Q: The target is an LppP/LprE family lipoprotein from Nocardia, possibly one domain of it: MSSPEPAPPTSDAPTSAQVPDGPVTAGAGRCLDPNSPLVAAAISSLGFAPGGNPFAVERTSDAAVGSCPALLWALVGTPHGTASSPSHVLFFAHAGYLGTATTAATPYTEVVGSSDRTVEVRYRWLDADEPNCCPAGGPTVITFTLGADGDTITPNPAIPNEVGLPVR

The starting minibinder is: VFVFSSDDSIDVEYYDDGTVIINVTMPKEKFYKLAYSKDFKDFFGDNLDDVDMEHEEDGDDAIVKIAFLKDKYELEEDEDGDVYIDKR

A model of the two together, with the target as the first chain:
């Protein structure tokens, strides 16, 4: 992943191609570059995962520049963790970071789909005395939708109490 | 103390952030019997310990991953290859 974003033009040709019109998260030809300063800052804002290490990127929006969804996301989790280890889902608009899906990190969290303005997150939880390899709670898929204002994220259905608290 | 038998495939990974991961491959019926056994539940508990866990099925096998911090648990392998885990 070493391809840089286009630099300012080195030629005499005037065009909008000189300035990337993509989201502020863009880099290396991707709409969301996990290595970009904005994404790194967002991850740093989460504090530490269990064990005292920063959260680490697991998966992200992978759309190429030129076809960027309005809503971008990153799934970050516990370094060297398992499915039961805490994770966060981070949301980004083209203008910047929008926050997390939940106030606290959640176990058993997976992004299972996305569209231009939606991210579908599947949650599971421990429901009884089952071992943490084997959550019996859920699955519940929550669709997080970016509103027309470009700033509001709305979950549907509401986030179950077993999962956690919404940010907004 | 909990013991994984050398009859199963066991691989232990140590990471510089203090995480230890035990990867165990066993027949999936054996794993489900083990996971819901009293001994397993007593040692690993629901969420009283600092142990993270998952499993994945691969045909008739379960690939089980158990992650914990070396500051919380110790590992020992005996002459027969059995792996012992005990809370510090």

How does it sit?

A: Binder residues 52–55, in strand 4, lie against target loop residues T82–S85 and N132–C134. The binder's Y15, T19 and I21 gather around target H80, while its helices reach target D129–C134. All structures and outcomes here are computed predictions, untested by experiment. Each step edits the template, meaning the best design so far.

Q: What does D17S do? This binder loop aspartate hydrogen-bonds to target N53.

A: The modelled interaction holds about level, and the template stays. S17 bonds to target N53 through backbone, so the carboxylate seems dispensable. Binder H55 loses its bond to target C133.

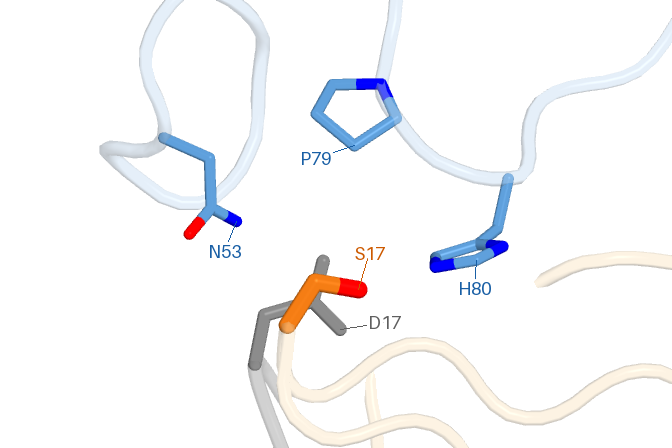
D17S, with the old side chain gray, the new orange, and target N53, P79 and H80 blue. Dashes in these pictures mark polar contacts in a single prediction; the text counts only contacts that most of the models share.

Q: And K65V with A67D, in strand 5? The lysine rests on target T82, and the alanine grazes target H80 and T82.

A: The modelled interaction gets weaker, with no reliable placement. Lost packing or a poorly accommodated charge could be responsible, but the edits aren't separated.

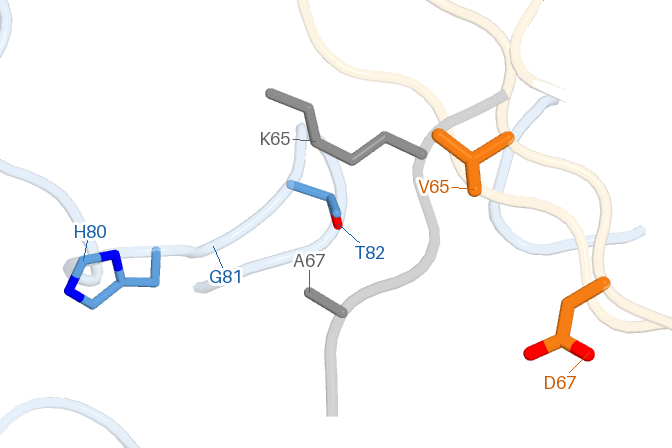
K65V and A67D beside target H80, G81 and T82.

Q: Binder E54, in strand 4, contacts target T82 and hydrogen-bonds to the target's A83 backbone. What about E54D?

A: Predicted strength hardly moves, so the edit isn't kept. Aspartate retains both contacts and also leans on target A83, suggesting that a shorter acid suffices.

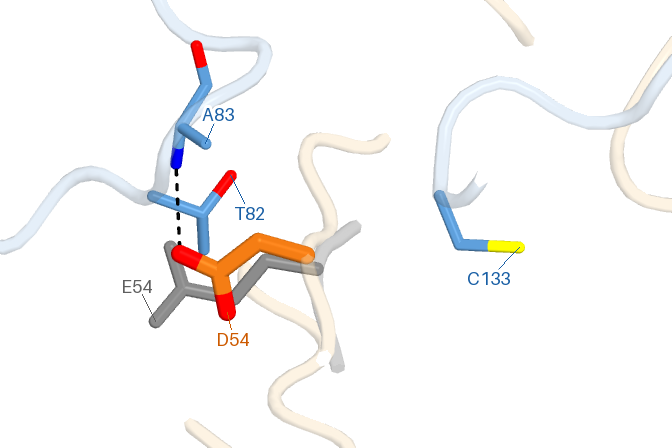
E54D beside target T82, A83 and C133.

Q: Suppose E54D comes with F31D? In helix 1, the phenylalanine lies against target C133 and C134.

A: The pair weakens the modelled interaction and leaves the pose uncertain. Since E54D alone is neutral, the likely cause is a charge replacing a nonpolar ring.

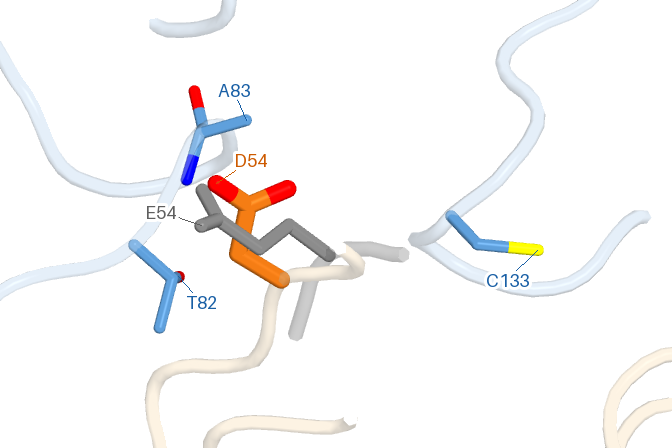
E54D with target T82, A83 and C133.

Q: What if F31R alone replaces that ring on the cysteines?

A: Predicted binding is weaker, without a dependable pose. Arginine is long, but its charged tip probably suits these nonpolar sulfur atoms poorly.

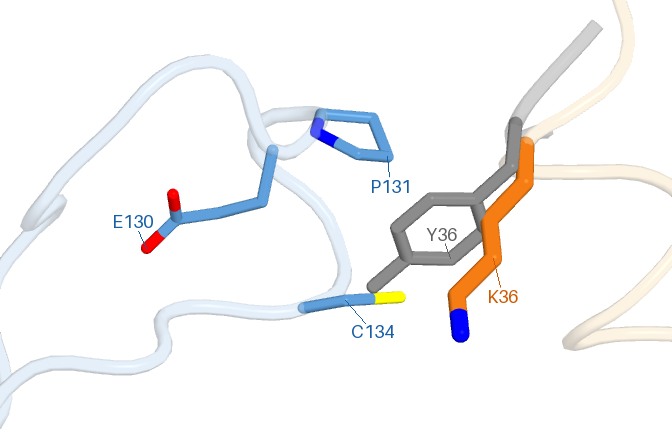
F31R overlaid on the template's pose, near target C133 and C134.

Q: And F31Y, at the same cysteine contact?

A: The modelled interaction weakens, and the placement is unclear. Tyrosine adds only a hydroxyl, so this spot may lack room or a partner for a polar group.

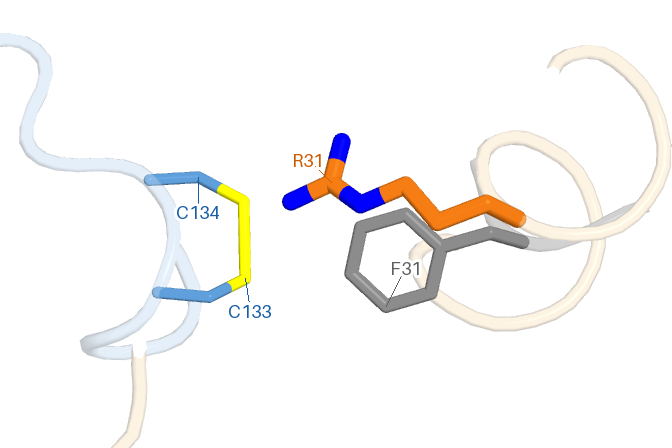
F31Y beside target C133 and C134.

Q: How about Y15L with Y36K? Binder Y15, in strand 2, meets target H80, and binder Y36, in helix 1, meets target E130 and P131.

A: Together they give a weaker modelled interaction and no trustworthy pose. Losing aromatic packing may matter, though neither edit is isolated.

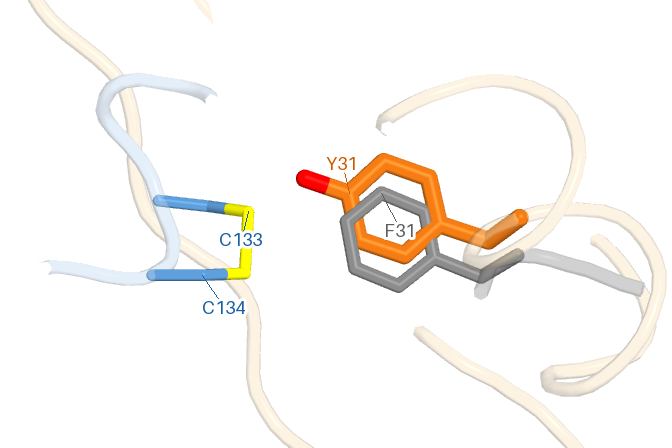
Y36K beside target E130, P131 and C134.

Q: What of Y36H with V51A? Besides that tyrosine, this changes a loop valine with a backbone hydrogen bond to target N132.

A: The prediction is about even, and the template stands. H36 only brushes target P131, A51 keeps the backbone bond, and binder E54 adds contact with target A83. Neither original side chain appears essential.

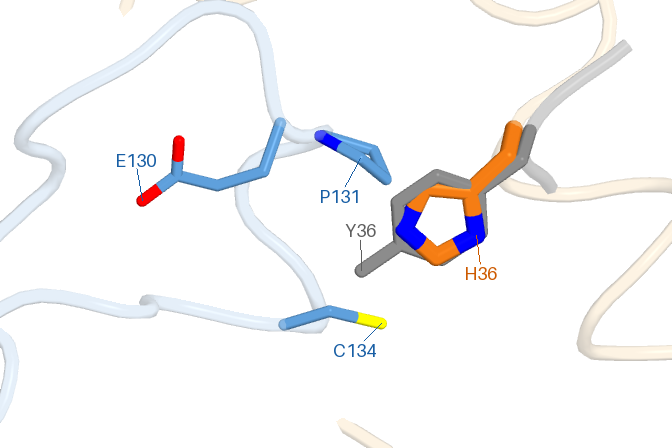
Y36H beside target E130, P131 and C134.

Q: And Y15E with F40E? The tyrosine sits on target H80, and the helix 2 phenylalanine just reaches target P131.

A: The modelled interaction gets weaker, with no settled pose. Acids are probably poor substitutes for rings against these residues, but either edit could be responsible.

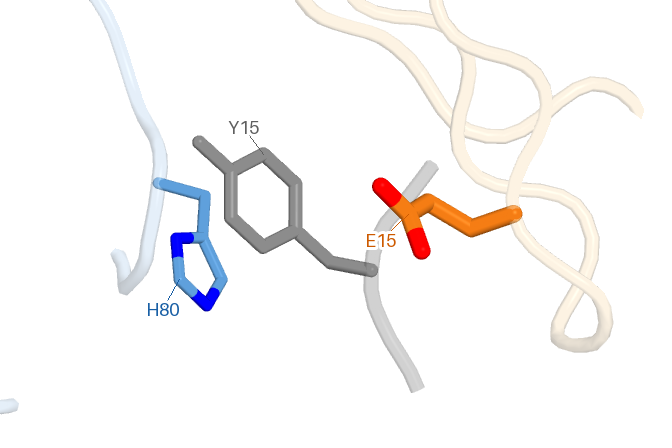
Y15E overlaid on the template's pose, near target H80.

Q: Binder D52, in strand 4, touches target T82 and S85 and hydrogen-bonds to the latter. What does D52S do?

A: The modelled interaction gets much stronger, and this becomes the template. S52 hydrogen-bonds to both residues and also nestles against target S84. Elsewhere, binder A35 meets target P131 and binder L48 meets target P107 and L126, while binder F31 leaves target C134. A small, neutral hydroxyl plausibly lets this target loop sit closer.

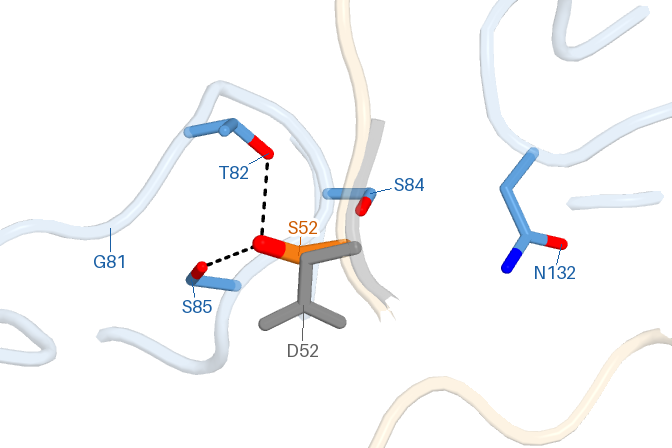
D52S among target G81, T82, S84, S85 and N132.

Q: What about S9D, in strand 2, where the serine has no steady target contact?

A: Predicted strength is essentially unchanged, and the edit is dropped. The aspartate finds no lasting partner either, presumably being too distant.

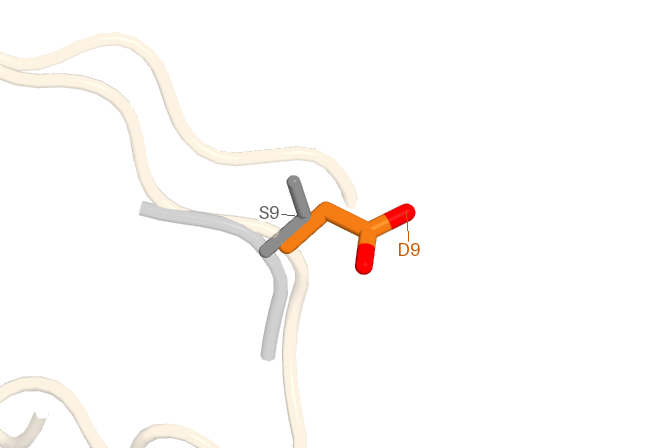
S9D, with no target residue close enough to draw.

Q: And E54A, removing the glutamate that meets target T82 and A83?

A: That makes the modelled interaction weaker. Alanine only skims both residues. Since aspartate is tolerated on the earlier template, the lost hydrogen bond to the target's A83 backbone is a likely cause.

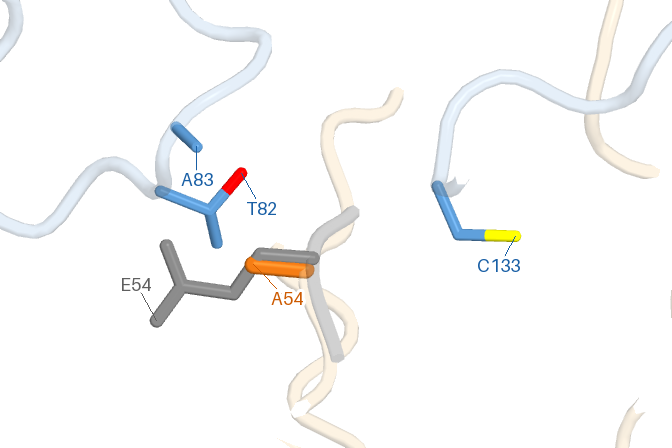
E54A beside target T82, A83 and C133.

Q: This step pairs Y15S with F31M. The rings currently touch target H80 and C133, respectively. What happens?

A: The modelled interaction becomes far weaker. S15 still touches target H80, but binder I21 no longer does, and M31 has no stable contact, although binder F40 settles on target P131. Both rings may support the fit, in unknown shares.

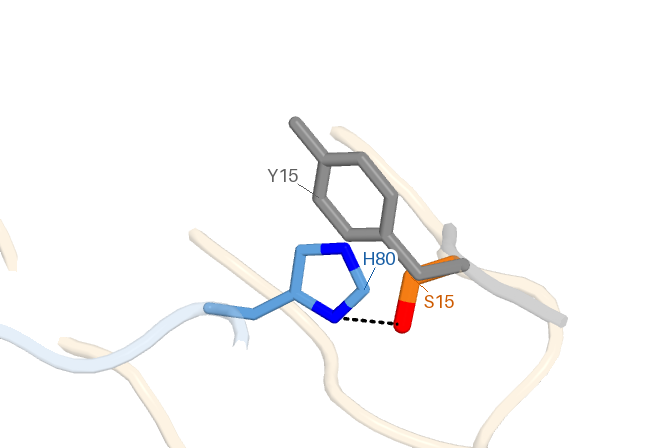
Y15S beside target H80.

Q: What does D46N do, at a binder loop position without a steady partner?

A: It strengthens the modelled interaction and joins the template. N46 lightly touches target L126, A128, E130 and N132, which hardly explains the gain. Removing a negative charge near target D129 and E130 may ease repulsion.

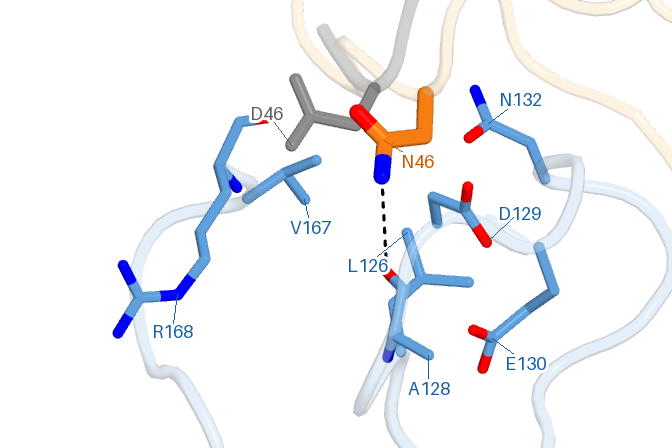
D46N near target L126, A128, D129, E130 and N132.

Q: And F40Y with N46W? The phenylalanine now rests on target P131, and the asparagine has those light contacts.

A: Predicted binding weakens, so the template stays. Both new rings lie against target P131. They may crowd it, or the small amide may be missed; the contacts don't settle this.

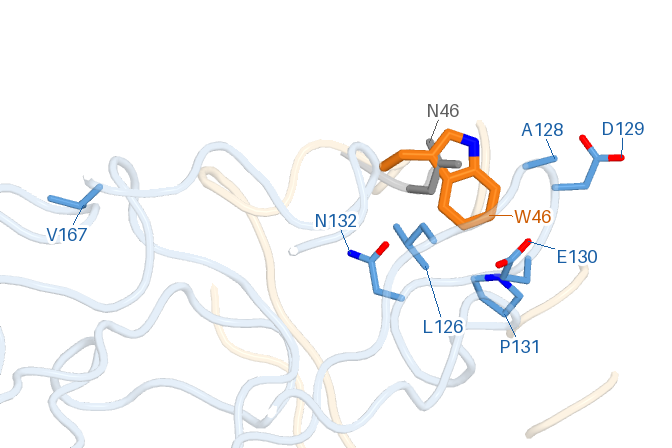
N46W near target L126, E130, P131 and N132.

Q: How about S52I with M53A? The serine bonds to target T82 and S85. The methionine makes backbone bonds to target T82 and S84 and lies across target N132 and C133.

A: The modelled interaction weakens sharply. I52 keeps the packing without the hydrogen bonds, and A53 scarcely reaches its partners. Binder L48 loses target L126, while binder H55 gains packing against target C133. The hydroxyl, the long methionine or both probably matter.

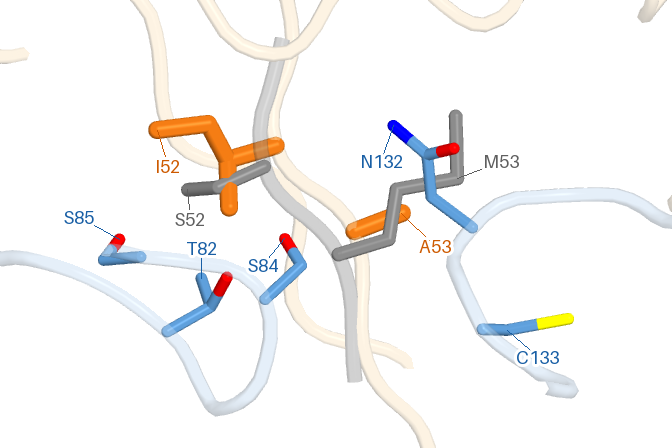
S52I and M53A among target T82, S84, S85, N132 and C133.

Q: What about Y36R with D82N? The tyrosine lies on target E130 and P131, while binder D82, in strand 7, has no regular contact.

A: The modelled interaction gets stronger, and both edits enter the template. Neither new residue holds a target contact. However, binder K41 now presses on target D129 and P131, and binder F44 bonds backbone to backbone with target N132. Helix 2 may settle better, though neither edit can take sole credit.

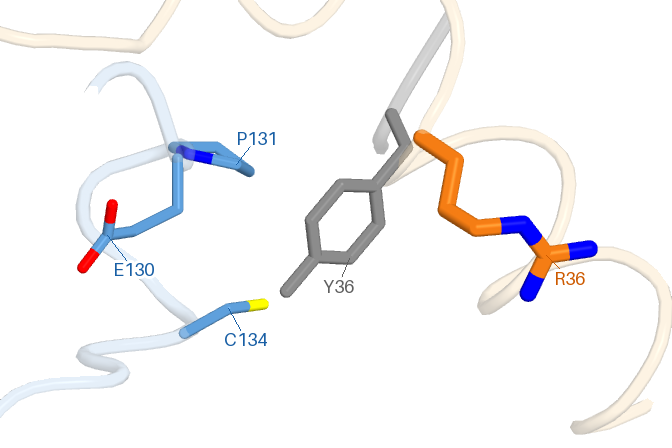
Y36R near target E130, P131 and C134.

Q: And G45A? This binder loop glycine grazes target E130, P131 and N132.

A: The modelled interaction is far weaker, and no reliable pose emerges. The turn may need backbone angles that favor glycine, or lack space for a methyl group.

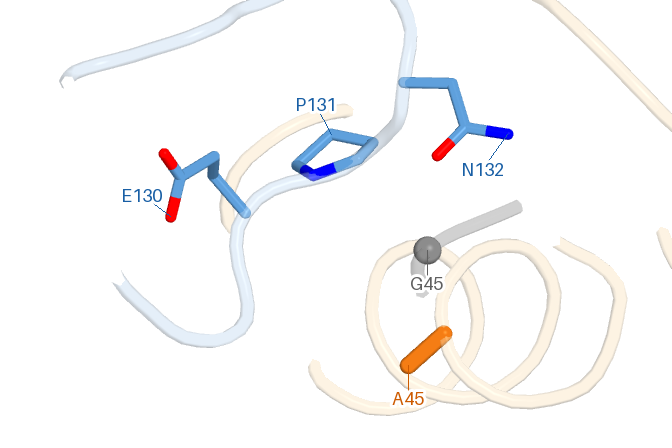
G45A overlaid on the template's pose, near target E130, P131 and N132.

Q: Which design is best overall?

A: The one carrying D52S, D46N, Y36R and D82N. Its modelled interaction is much stronger than the starting design's, and its interface is confidently predicted.

Its sequence is: VFVFSSDDSIDVEYYDDGTVIINVTMPKEKFYKLARSKDFKDFFGNNLDDVSMEHEEDGDDAIVKIAFLKDKYELEEDEDGNVYIDKR

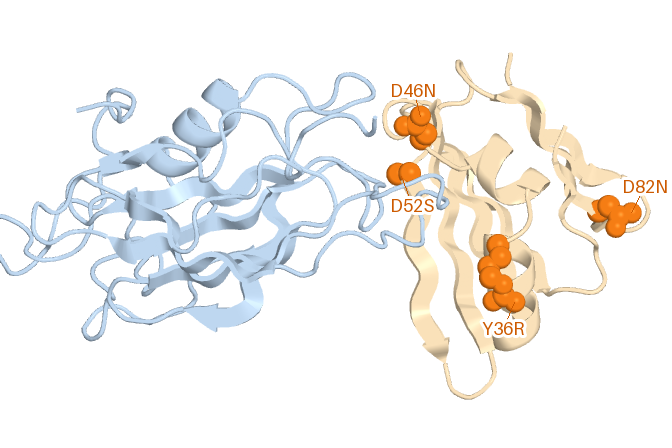
The final complex, with the target pale blue, the binder pale orange and changed side chains as orange spheres.

Q: What does this target want from a binder?

A: The predictions favor a strand fitted closely to target T82–S85. That means a small hydroxyl at binder position 52, a hydrogen-bond acceptor such as glutamate or aspartate at 54, and probably methionine at 53, reaching target N132 and C133.

They also favor phenylalanine at binder position 31 against target C133 and C134, glycine at 45, and a neutral amide at 46. In the final model, that binder loop hydrogen-bonds to target N132 and sets its L48 against target P107, Y108 and L126. Binder K41 forms a salt bridge with target D129. Keeping the binder's Y15 on target H80 and its F40 on target P131 looks sensible, though that evidence comes from paired edits. Binder position 36 needs no ring.

On the binder, the predictions argue against charge or an added hydroxyl at 31, alanine at 45 or 54, and aspartate at 46 or 52.